Q: What chemical problem does this site pose for a binder?

A: The target, an ArsR/SmtB family transcription factor from Kocuria, mixes charged side chains with prolines and other nonpolar groups across helices, strands and loops. An 80-residue helical minibinder has to suit both kinds of surface at once. All structures and outcomes here are computed, not measured.

Q: The target sequence is: MSTATLTHTSALSRLGHALSDDARTRILLALREAPARPSELAGALGVSKQVMSNQLACLRGCGLVTATAEGRNVWYVLAEPRLGQALGDLLELTLTLDPDCCSAEGCTCT

The binder starts as: SLRFKSYEEFSDWAYERVTEARNDGVSEERLEEILRELQEVRRELLEAGAGRRYMNFVRYAIRTAEFYLRIKRRKREEQQ

Modelled complex:
């Protein structure tokens, strides 16, 4: 087993962890469309400012988003330009494979 | 006719421009040029009937270039 294989597995697992939360996933999907401010994201997702701040800090710490200052505003963008396309591909795959994966009998991934 | 032989070639070309647009050192003039290039390619892709992957990425690239151009212009205005 190569070191490169273990590194790729770890990187994918970190992305999976980030995507395991509904709010973080919705944030990433929204940023796929356009840069956004925390207040806009909180409003669109129906979550408190505190929840949004915590989730953006997590995503920033994971390297999935970056912040750009504009005066007193802070704008968030996807850190990797190709992330939006990758998320779109994943959505198409998961919608066609098994929409009830975690609700299936014998599933322990929840 | 399309200037790209494949999605990968288009994607690499657009990725380079998005990356450049996000670079703090890019000039306002270069950002304007990047935006014009991306808009021209978008028109070419539309005319050629390019698929959803092409159109999604070029739209993302255009919106990104527009965003950073706005940021650059705002910073210039704040320094006046």
């Amino acid at each position: 087993m190569s070191t490169a294989t273990l590194t790729h597995t770890s990187a994918l697992s970190r992305l999976g962890h980030a995507l395991s939360d509904d709010a973080r996933t919705r944030i990433l999907l929204a940023l796929r469309e356009a840069p956004a401010r925390p207040s806009e994201l909180a409003g669109a997702l129906g979550v408190s400012k505190q929840v949004m701040s915590n989730q953006l800090a997590c995503l920033r710490g994971c390297g999935l988003v970056t912040a750009t200052a504009e005066g007193r505003n802070v704008w968030y963008v996807l850190a990797e330009p190709r992330l939006g396309q990758a998320l779109g591909d994943l959505l198409e795959l998961t919608l066609t494979l098994d929409p009830d994966c975690c609700s299936a009998e014998g599933c322990t991934c929840t | 006719s399309l200037r790209f032989k494949s999605y990968e070639e288009f994607s690499d070309w657009a990725y380079e421009r998005v990356t450049e647009a996000r670079n703090d050192g890019v000039s306002e003039e270069r950002l304007e040029e990047i935006l014009r290039e991306l808009q021209e390619v978008r028109r070419e892709l539309l005319e050629a009937g390019a698929g959803r992957r092409y159109m999604n990425f070029v739209r993302y690239a255009i919106r990104t270039a527009e965003f950073y151009l706005r940021i650059k212009r705002r910073k210039r205005e704040e320094q006046q």

Each candidate changes the parent, the best binder so far. Does Arg22 to Met, with Arg42 to Glu, improve predicted binding, or is it a liability?

A: It improves predicted binding, and this candidate becomes the parent. In helix 1, Arg22 hydrogen-bonds to the backbone of target Leu78 and Ala79, whereas Met22 lies against target Pro81, a plausible nonpolar match. Position 42, in helix 2, has no lasting contact either way. Binder Arg52 and Arg63 lose salt bridges to target Glu92 and Glu33. Neither change can be credited alone.

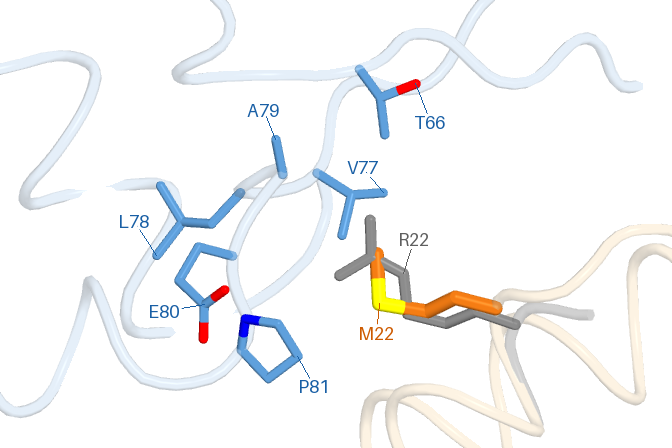
Arg22 to Met near target Leu78, Ala79 and Pro81, with the old side chain gray, the new one orange and target residues blue. Here and below, any dashes link polar atoms that lie close in one sampled model; the text counts only contacts that most of the models share.

Q: Can Ile71 to Gln be regarded as beneficial?

A: No, it is predicted to be highly detrimental. In helix 3, Ile71 rests on target Thr68 and Glu70; with Gln, no reliable bound arrangement emerges. A polar amide probably cannot replace that hydrocarbon packing.

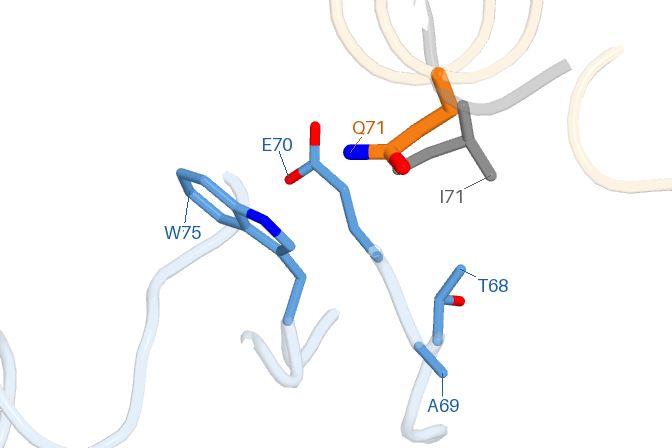
Ile71 to Gln, with target Thr68, Glu70 and Trp75.

Q: Is binding preserved with Glu78 to Gln?

A: Yes, predicted binding is essentially preserved, and the parent stays. Glu78, late in helix 3, only grazes target Gly71, and Gln makes no lasting contact. The charge seems dispensable.

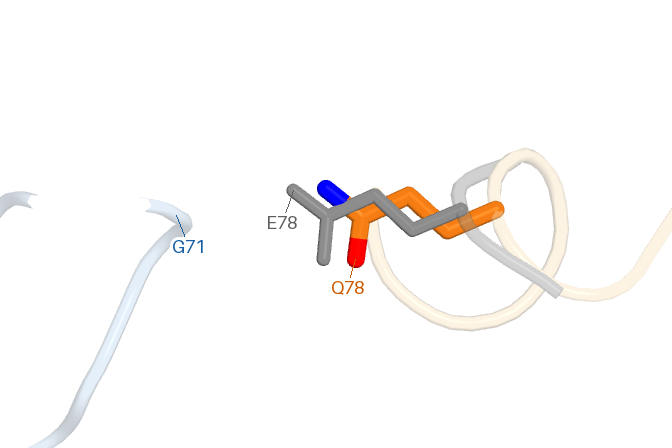
Glu78 to Gln beside target Gly71.

Q: Does Lys75 to Phe hurt binding?

A: Yes, it hurts predicted binding. Lys75 in helix 3 just brushes target Ala69, and Phe finds no steady partner, although binder Phe57 gains packing on target Arg82. These contacts do not explain the loss.

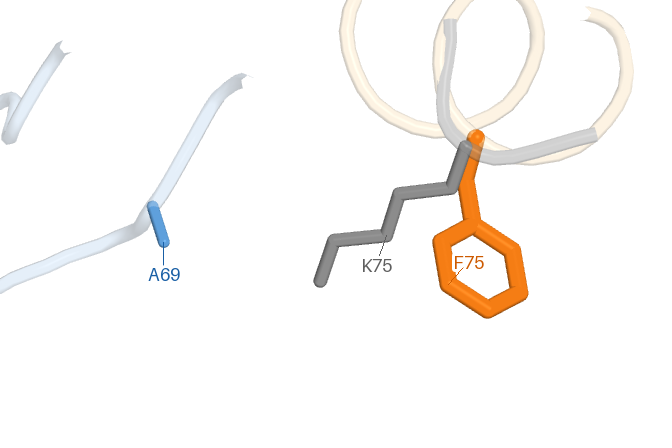
Lys75 to Phe beside target Ala69.

Q: Which binds more strongly, the parent or Asp12 to Glu with Arg70 to Asn?

A: The parent, by prediction. Two salt bridges disappear: Asp12 in helix 1 to target Arg82, and Arg70 in helix 3 to target Glu70. Glu12 keeps its charge but hardly reaches Arg82, and Asn70 has no stable contact. Binder Tyr15 also loses its hydrogen bond to target Glu80. Either change could be responsible.

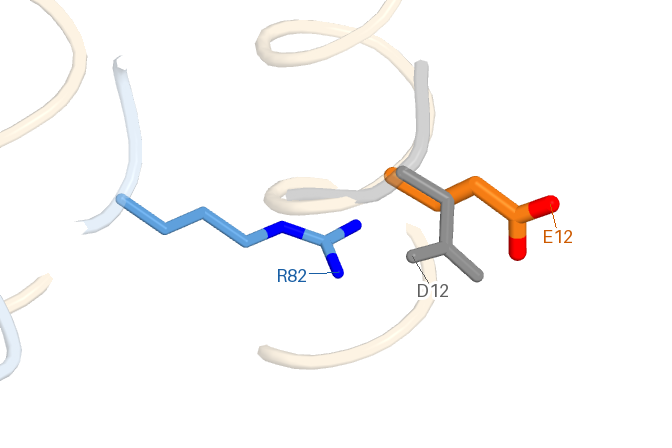
Asp12 to Glu beside target Arg82.

Q: Is Ser11 to Trp, with Ile71 to Asn, an improvement or a liability?

A: A severe predicted liability. The parent's Ser11 hydrogen-bonds to target Arg82, and Ile71 packs against target Thr68 and Glu70; the candidate has no dependable placement. Trp may crowd the site, but an amide at 71, as with Gln, could be enough.

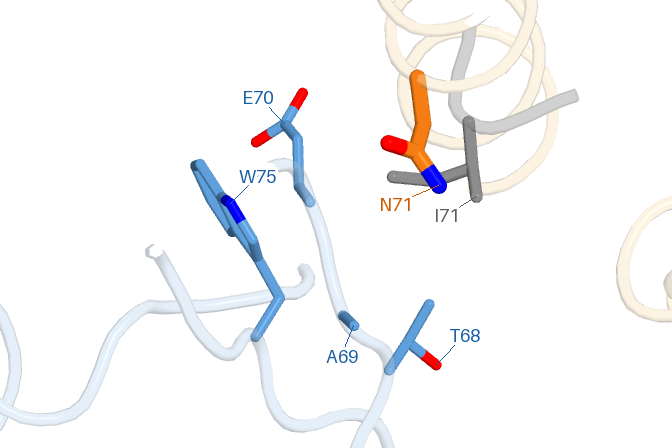
Ile71 to Asn, with target Thr68, Glu70 and Trp75.

Q: Can Thr64 to Ile be considered beneficial?

A: Yes, it is predicted to be beneficial, and it is carried forward. Thr64 in helix 3 has no steady contact, while Ile packs against target Pro35, and binder Tyr60 gains packing on target Arg32. Replacing a hydroxyl with hydrocarbon likely suits the proline ring.

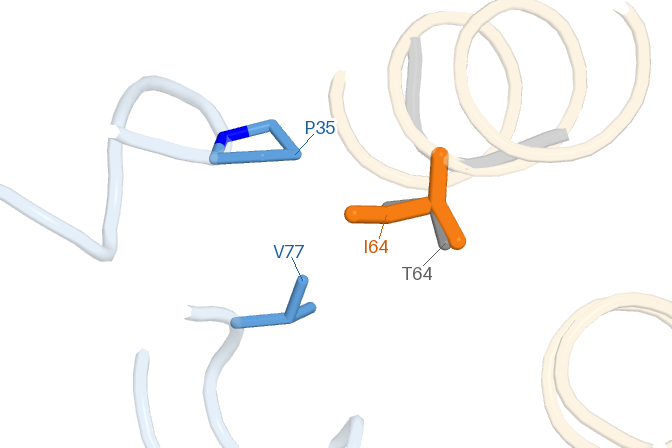
Thr64 to Ile, with target Pro35 and Val77.

Q: Is binding preserved with Asn56 to Asp, Ala61 to Ser and Glu66 to Lys together?

A: Preserved and improved in the prediction, so all three enter the parent. None of these helix 3 positions has a steady contact beforehand, and afterward only Asp56 brushes target Gln85. The contacts neither explain the gain nor single out one change.

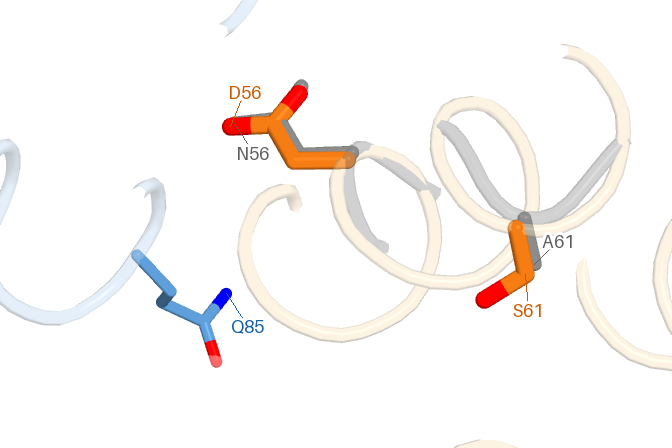
Asn56 to Asp and Ala61 to Ser, with target Gln85.

Q: Does Phe67 to Ala hurt binding?

A: Yes, predicted binding suffers greatly. From helix 3, Phe67 nestles against target Pro35, Thr68, Trp75 and Val77. With Ala, no credible complex forms, presumably because a methyl group cannot cover this largely nonpolar patch.

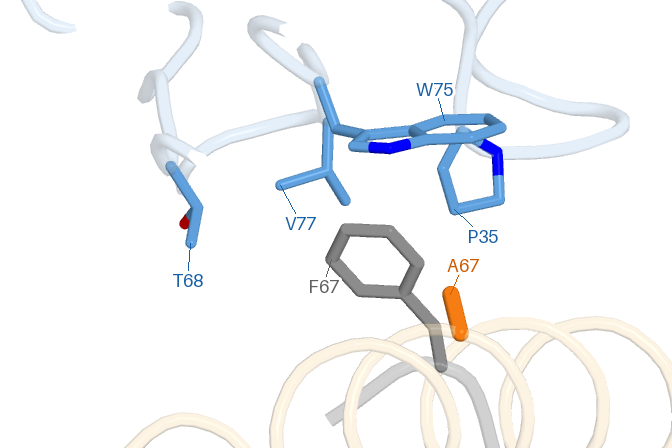
Phe67 to Ala, with target Pro35, Thr68, Trp75 and Val77.

Q: How does Glu78 to Met rank against the parent?

A: Their predicted binding looks equivalent, so the parent stays. The faint touch on target Gly71 goes, and nothing replaces it. Acid, amide and nonpolar side chains all seem acceptable at this edge.

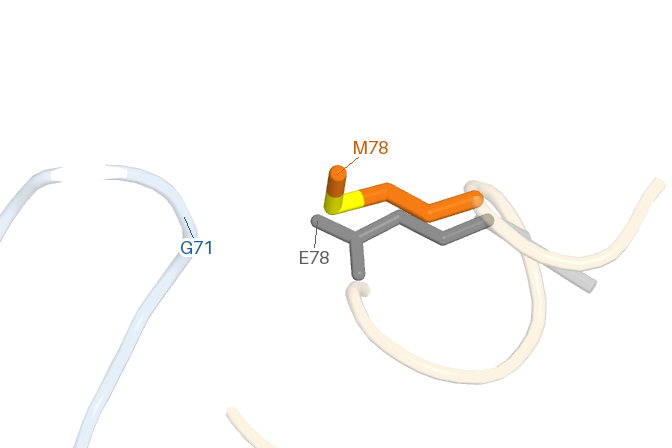
Glu78 to Met beside target Gly71.

Q: Do Phe57 to Tyr, Phe67 to Gln and Arg70 to Lys together improve binding, or are they a liability?

A: They are a major predicted liability. In the parent, Phe57 leans on target Arg82, Phe67 covers the patch around target Trp75, and Arg70 pairs with target Glu70. The candidate cannot be placed with confidence. Losing the ring at 67 may suffice, given the Ala result, so Tyr57 and Lys70 cannot be judged.

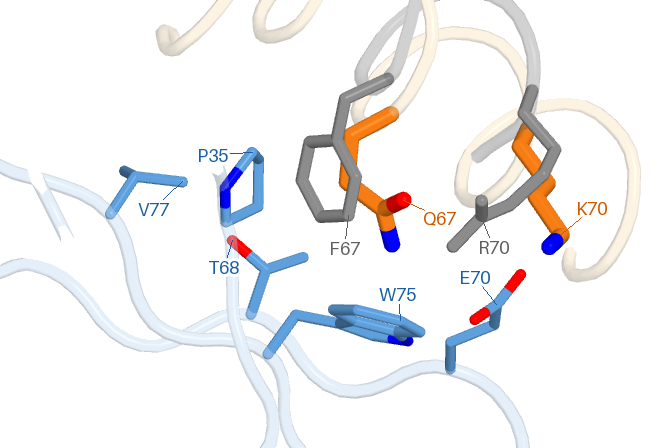
Phe67 to Gln and Arg70 to Lys, with target Pro35, Glu70 and Trp75.

Q: Is Phe57 to Gln beneficial for engaging the target?

A: No, it is computed to be very detrimental. Phe57 in helix 3 packs against target Arg82, whereas Gln only skims target Gln85. Binder Ser11 and Tyr15 also lose their hydrogen bonds to target Arg82 and Glu80. The ring may hold the arginine where helix 1 can engage it.

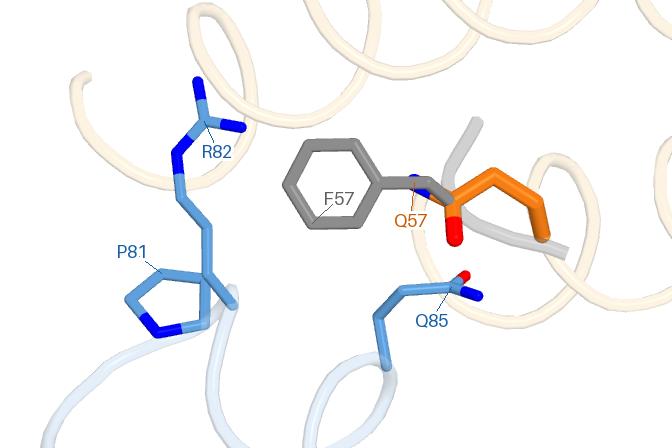
Phe57 to Gln, with target Pro81, Arg82 and Gln85.

Q: Is binding preserved with Arg53 to Phe?

A: No, predicted binding is reduced. Arg53 in helix 3 packs against target Gln85 and forms a salt bridge with target Asp89. Phe keeps only the backbone hydrogen bond to Gln85, suggesting that arginine's reach and charge matter.

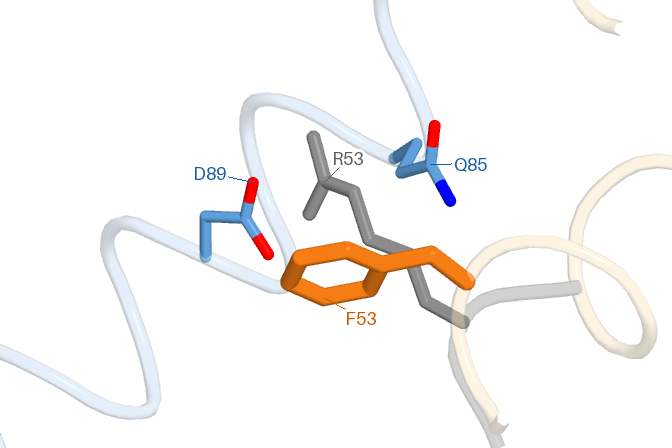
Arg53 to Phe, with target Gln85 and Asp89.

Q: Does Arg74 to Ala hurt binding?

A: No, predicted binding is essentially unchanged, and the parent stays. Arg74 in helix 3 packs and forms a salt bridge with target Glu70, which Ala scarcely meets. Binder Arg53 also trades its backbone hydrogen bond with target Gln85 for a side-chain one. The bridge may be redundant because binder Arg70 pairs with the same glutamate.

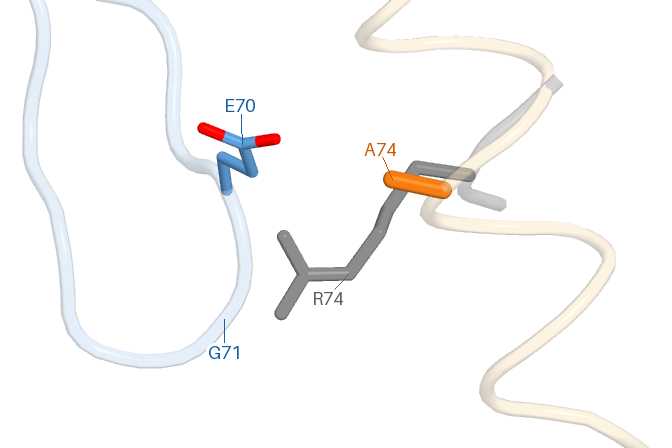
Arg74 to Ala, with target Glu70 and Gly71.

Q: Which binds more strongly, Asp12 to Trp or the parent?

A: The parent is predicted to. Trp gives up the salt bridge and only grazes target Arg82. Binder Ser11 loses its backbone hydrogen bond to that arginine, and Tyr15 its bond to target Glu80. A short acid appears to fit this polar network best.

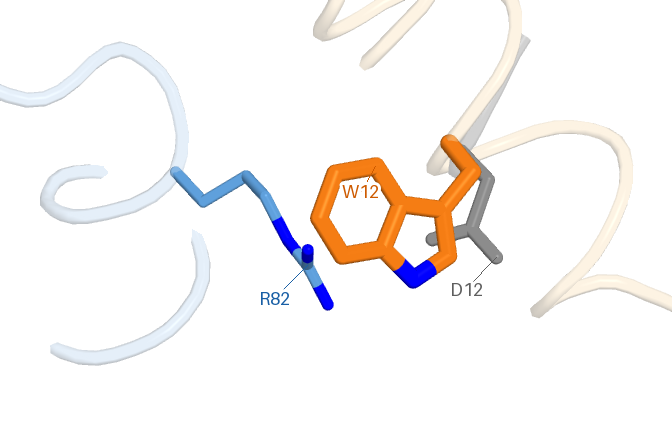
Asp12 to Trp beside target Arg82.

Q: Does Met22 to Phe improve binding, or is it a liability?

A: It is a large predicted liability. Met22 lies against target Ala79 and Pro81; Phe keeps Ala79 but exchanges Pro81 for Val77. Both side chains are nonpolar, so shape probably matters, with flexible Met following the loop better than a rigid ring.

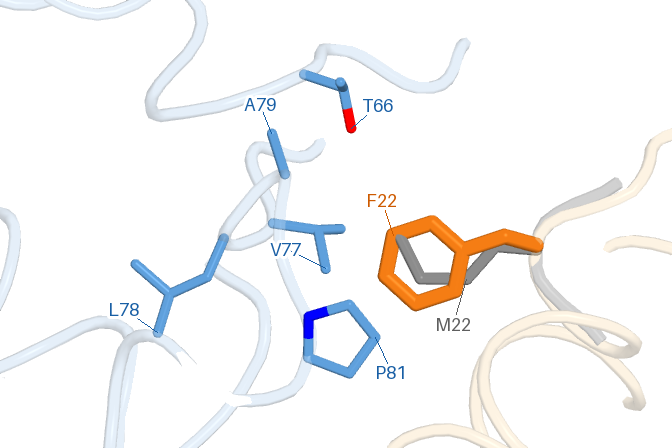
Met22 to Phe, with target Val77, Ala79 and Pro81.

Q: Can Tyr68 to Lys, with Ile71 to Val, be regarded as beneficial?

A: No, the pair is predicted to be detrimental. Binder Tyr68 in helix 3 lightly touches target Thr66, Thr68 and Val77, and Lys brushes only Thr68. Val71 keeps Ile's partners, target Thr68 and Glu70. Both changes may thin the packing, but their effects cannot be separated.

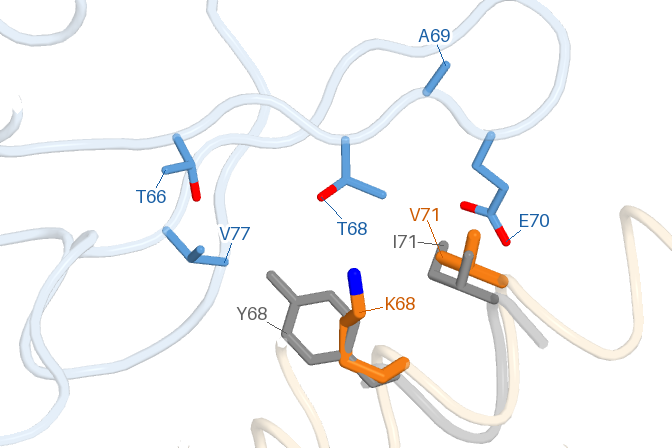
Ile71 to Val and Tyr68 to Lys, with target Thr66, Thr68, Glu70 and Val77.

Q: Is binding preserved with Asp12 to Asn, Phe67 to Leu and Ile71 to Leu?

A: No, predicted binding falls sharply. Asn12 turns the salt bridge with target Arg82 into a hydrogen bond. Leu67 keeps target Pro35 and Trp75 but loses Thr68 and Val77, while Leu71 retains its partners. Binder Arg63 and Ile64 gain packing on target Ala34 and Val77, but Tyr15, Met22 and Arg53 lose contacts with target Glu80, Ala79 and Gln85. Small losses may add up.

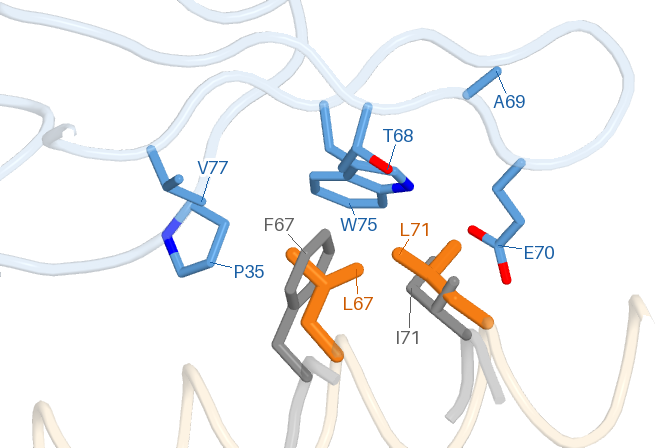
Phe67 to Leu and Ile71 to Leu, with target Pro35, Thr68, Glu70, Trp75 and Val77.

Q: Do Tyr7 to Leu, Val18 to Ile and Tyr68 to Asn together hurt binding?

A: Yes, they badly hurt predicted binding. In helix 1, Leu7 cannot make Tyr's hydrogen bond to target Gln85, while Ile18 packs against target Pro81 as Val does. Asn68 loses Tyr's light contacts. Binder Ser11 also lets go of target Arg82, and Met22 of target Ala79. Helix 1 may sit less well, though no single change is isolated.

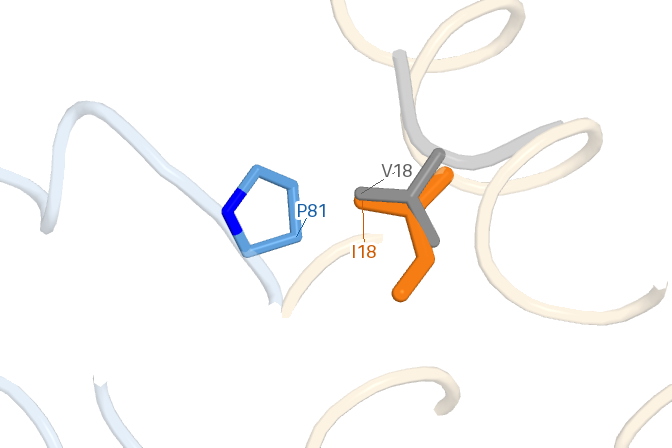
Val18 to Ile beside target Pro81.

Q: Which design is best overall?

A: The one combining Arg22 to Met, Arg42 to Glu, Asn56 to Asp, Ala61 to Ser, Thr64 to Ile and Glu66 to Lys. Its predicted binding is far better than the starting design's, and its interface is modelled with confidence.

Its sequence is: SLRFKSYEEFSDWAYERVTEAMNDGVSEERLEEILRELQEVERELLEAGAGRRYMDFVRYSIRIAKFYLRIKRRKREEQQ

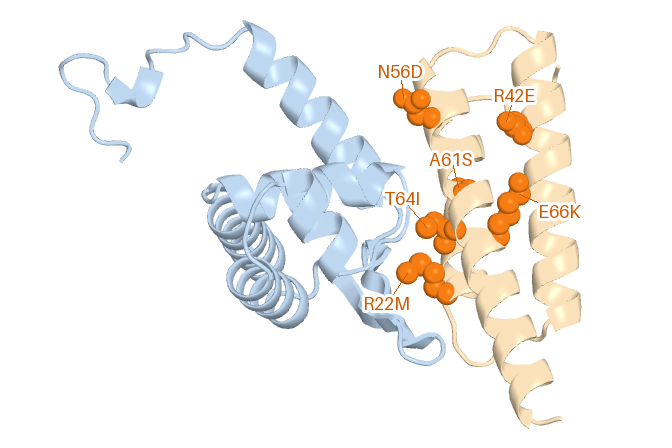
The final complex, with the target pale blue, the binder pale orange and side chains that differ from the start as orange spheres.

Q: What does this target want from a binder?

A: The predictions favor two well-packed regions. In one, binder Phe67 covers target Pro35, Thr68, Trp75 and Val77, flanked by nonpolar Ile64 and Ile71. In the other, binder Tyr15, Val18, flexible Met22 and Tyr60 surround target Pro81, while aromatic Phe57 lies against target Arg82.

They also favor a short acid at binder position 12 for target Arg82, and Arg53 for target Asp89. Binder Tyr7, Ser11 and Arg70 add polar contacts, though none is changed alone. Position 78 is tolerant, and Arg74 appears dispensable.

The predictions argue against shrinking Phe67, putting amides at 57 or 71, and placing aromatic rings at 12, 22, 53 or 75.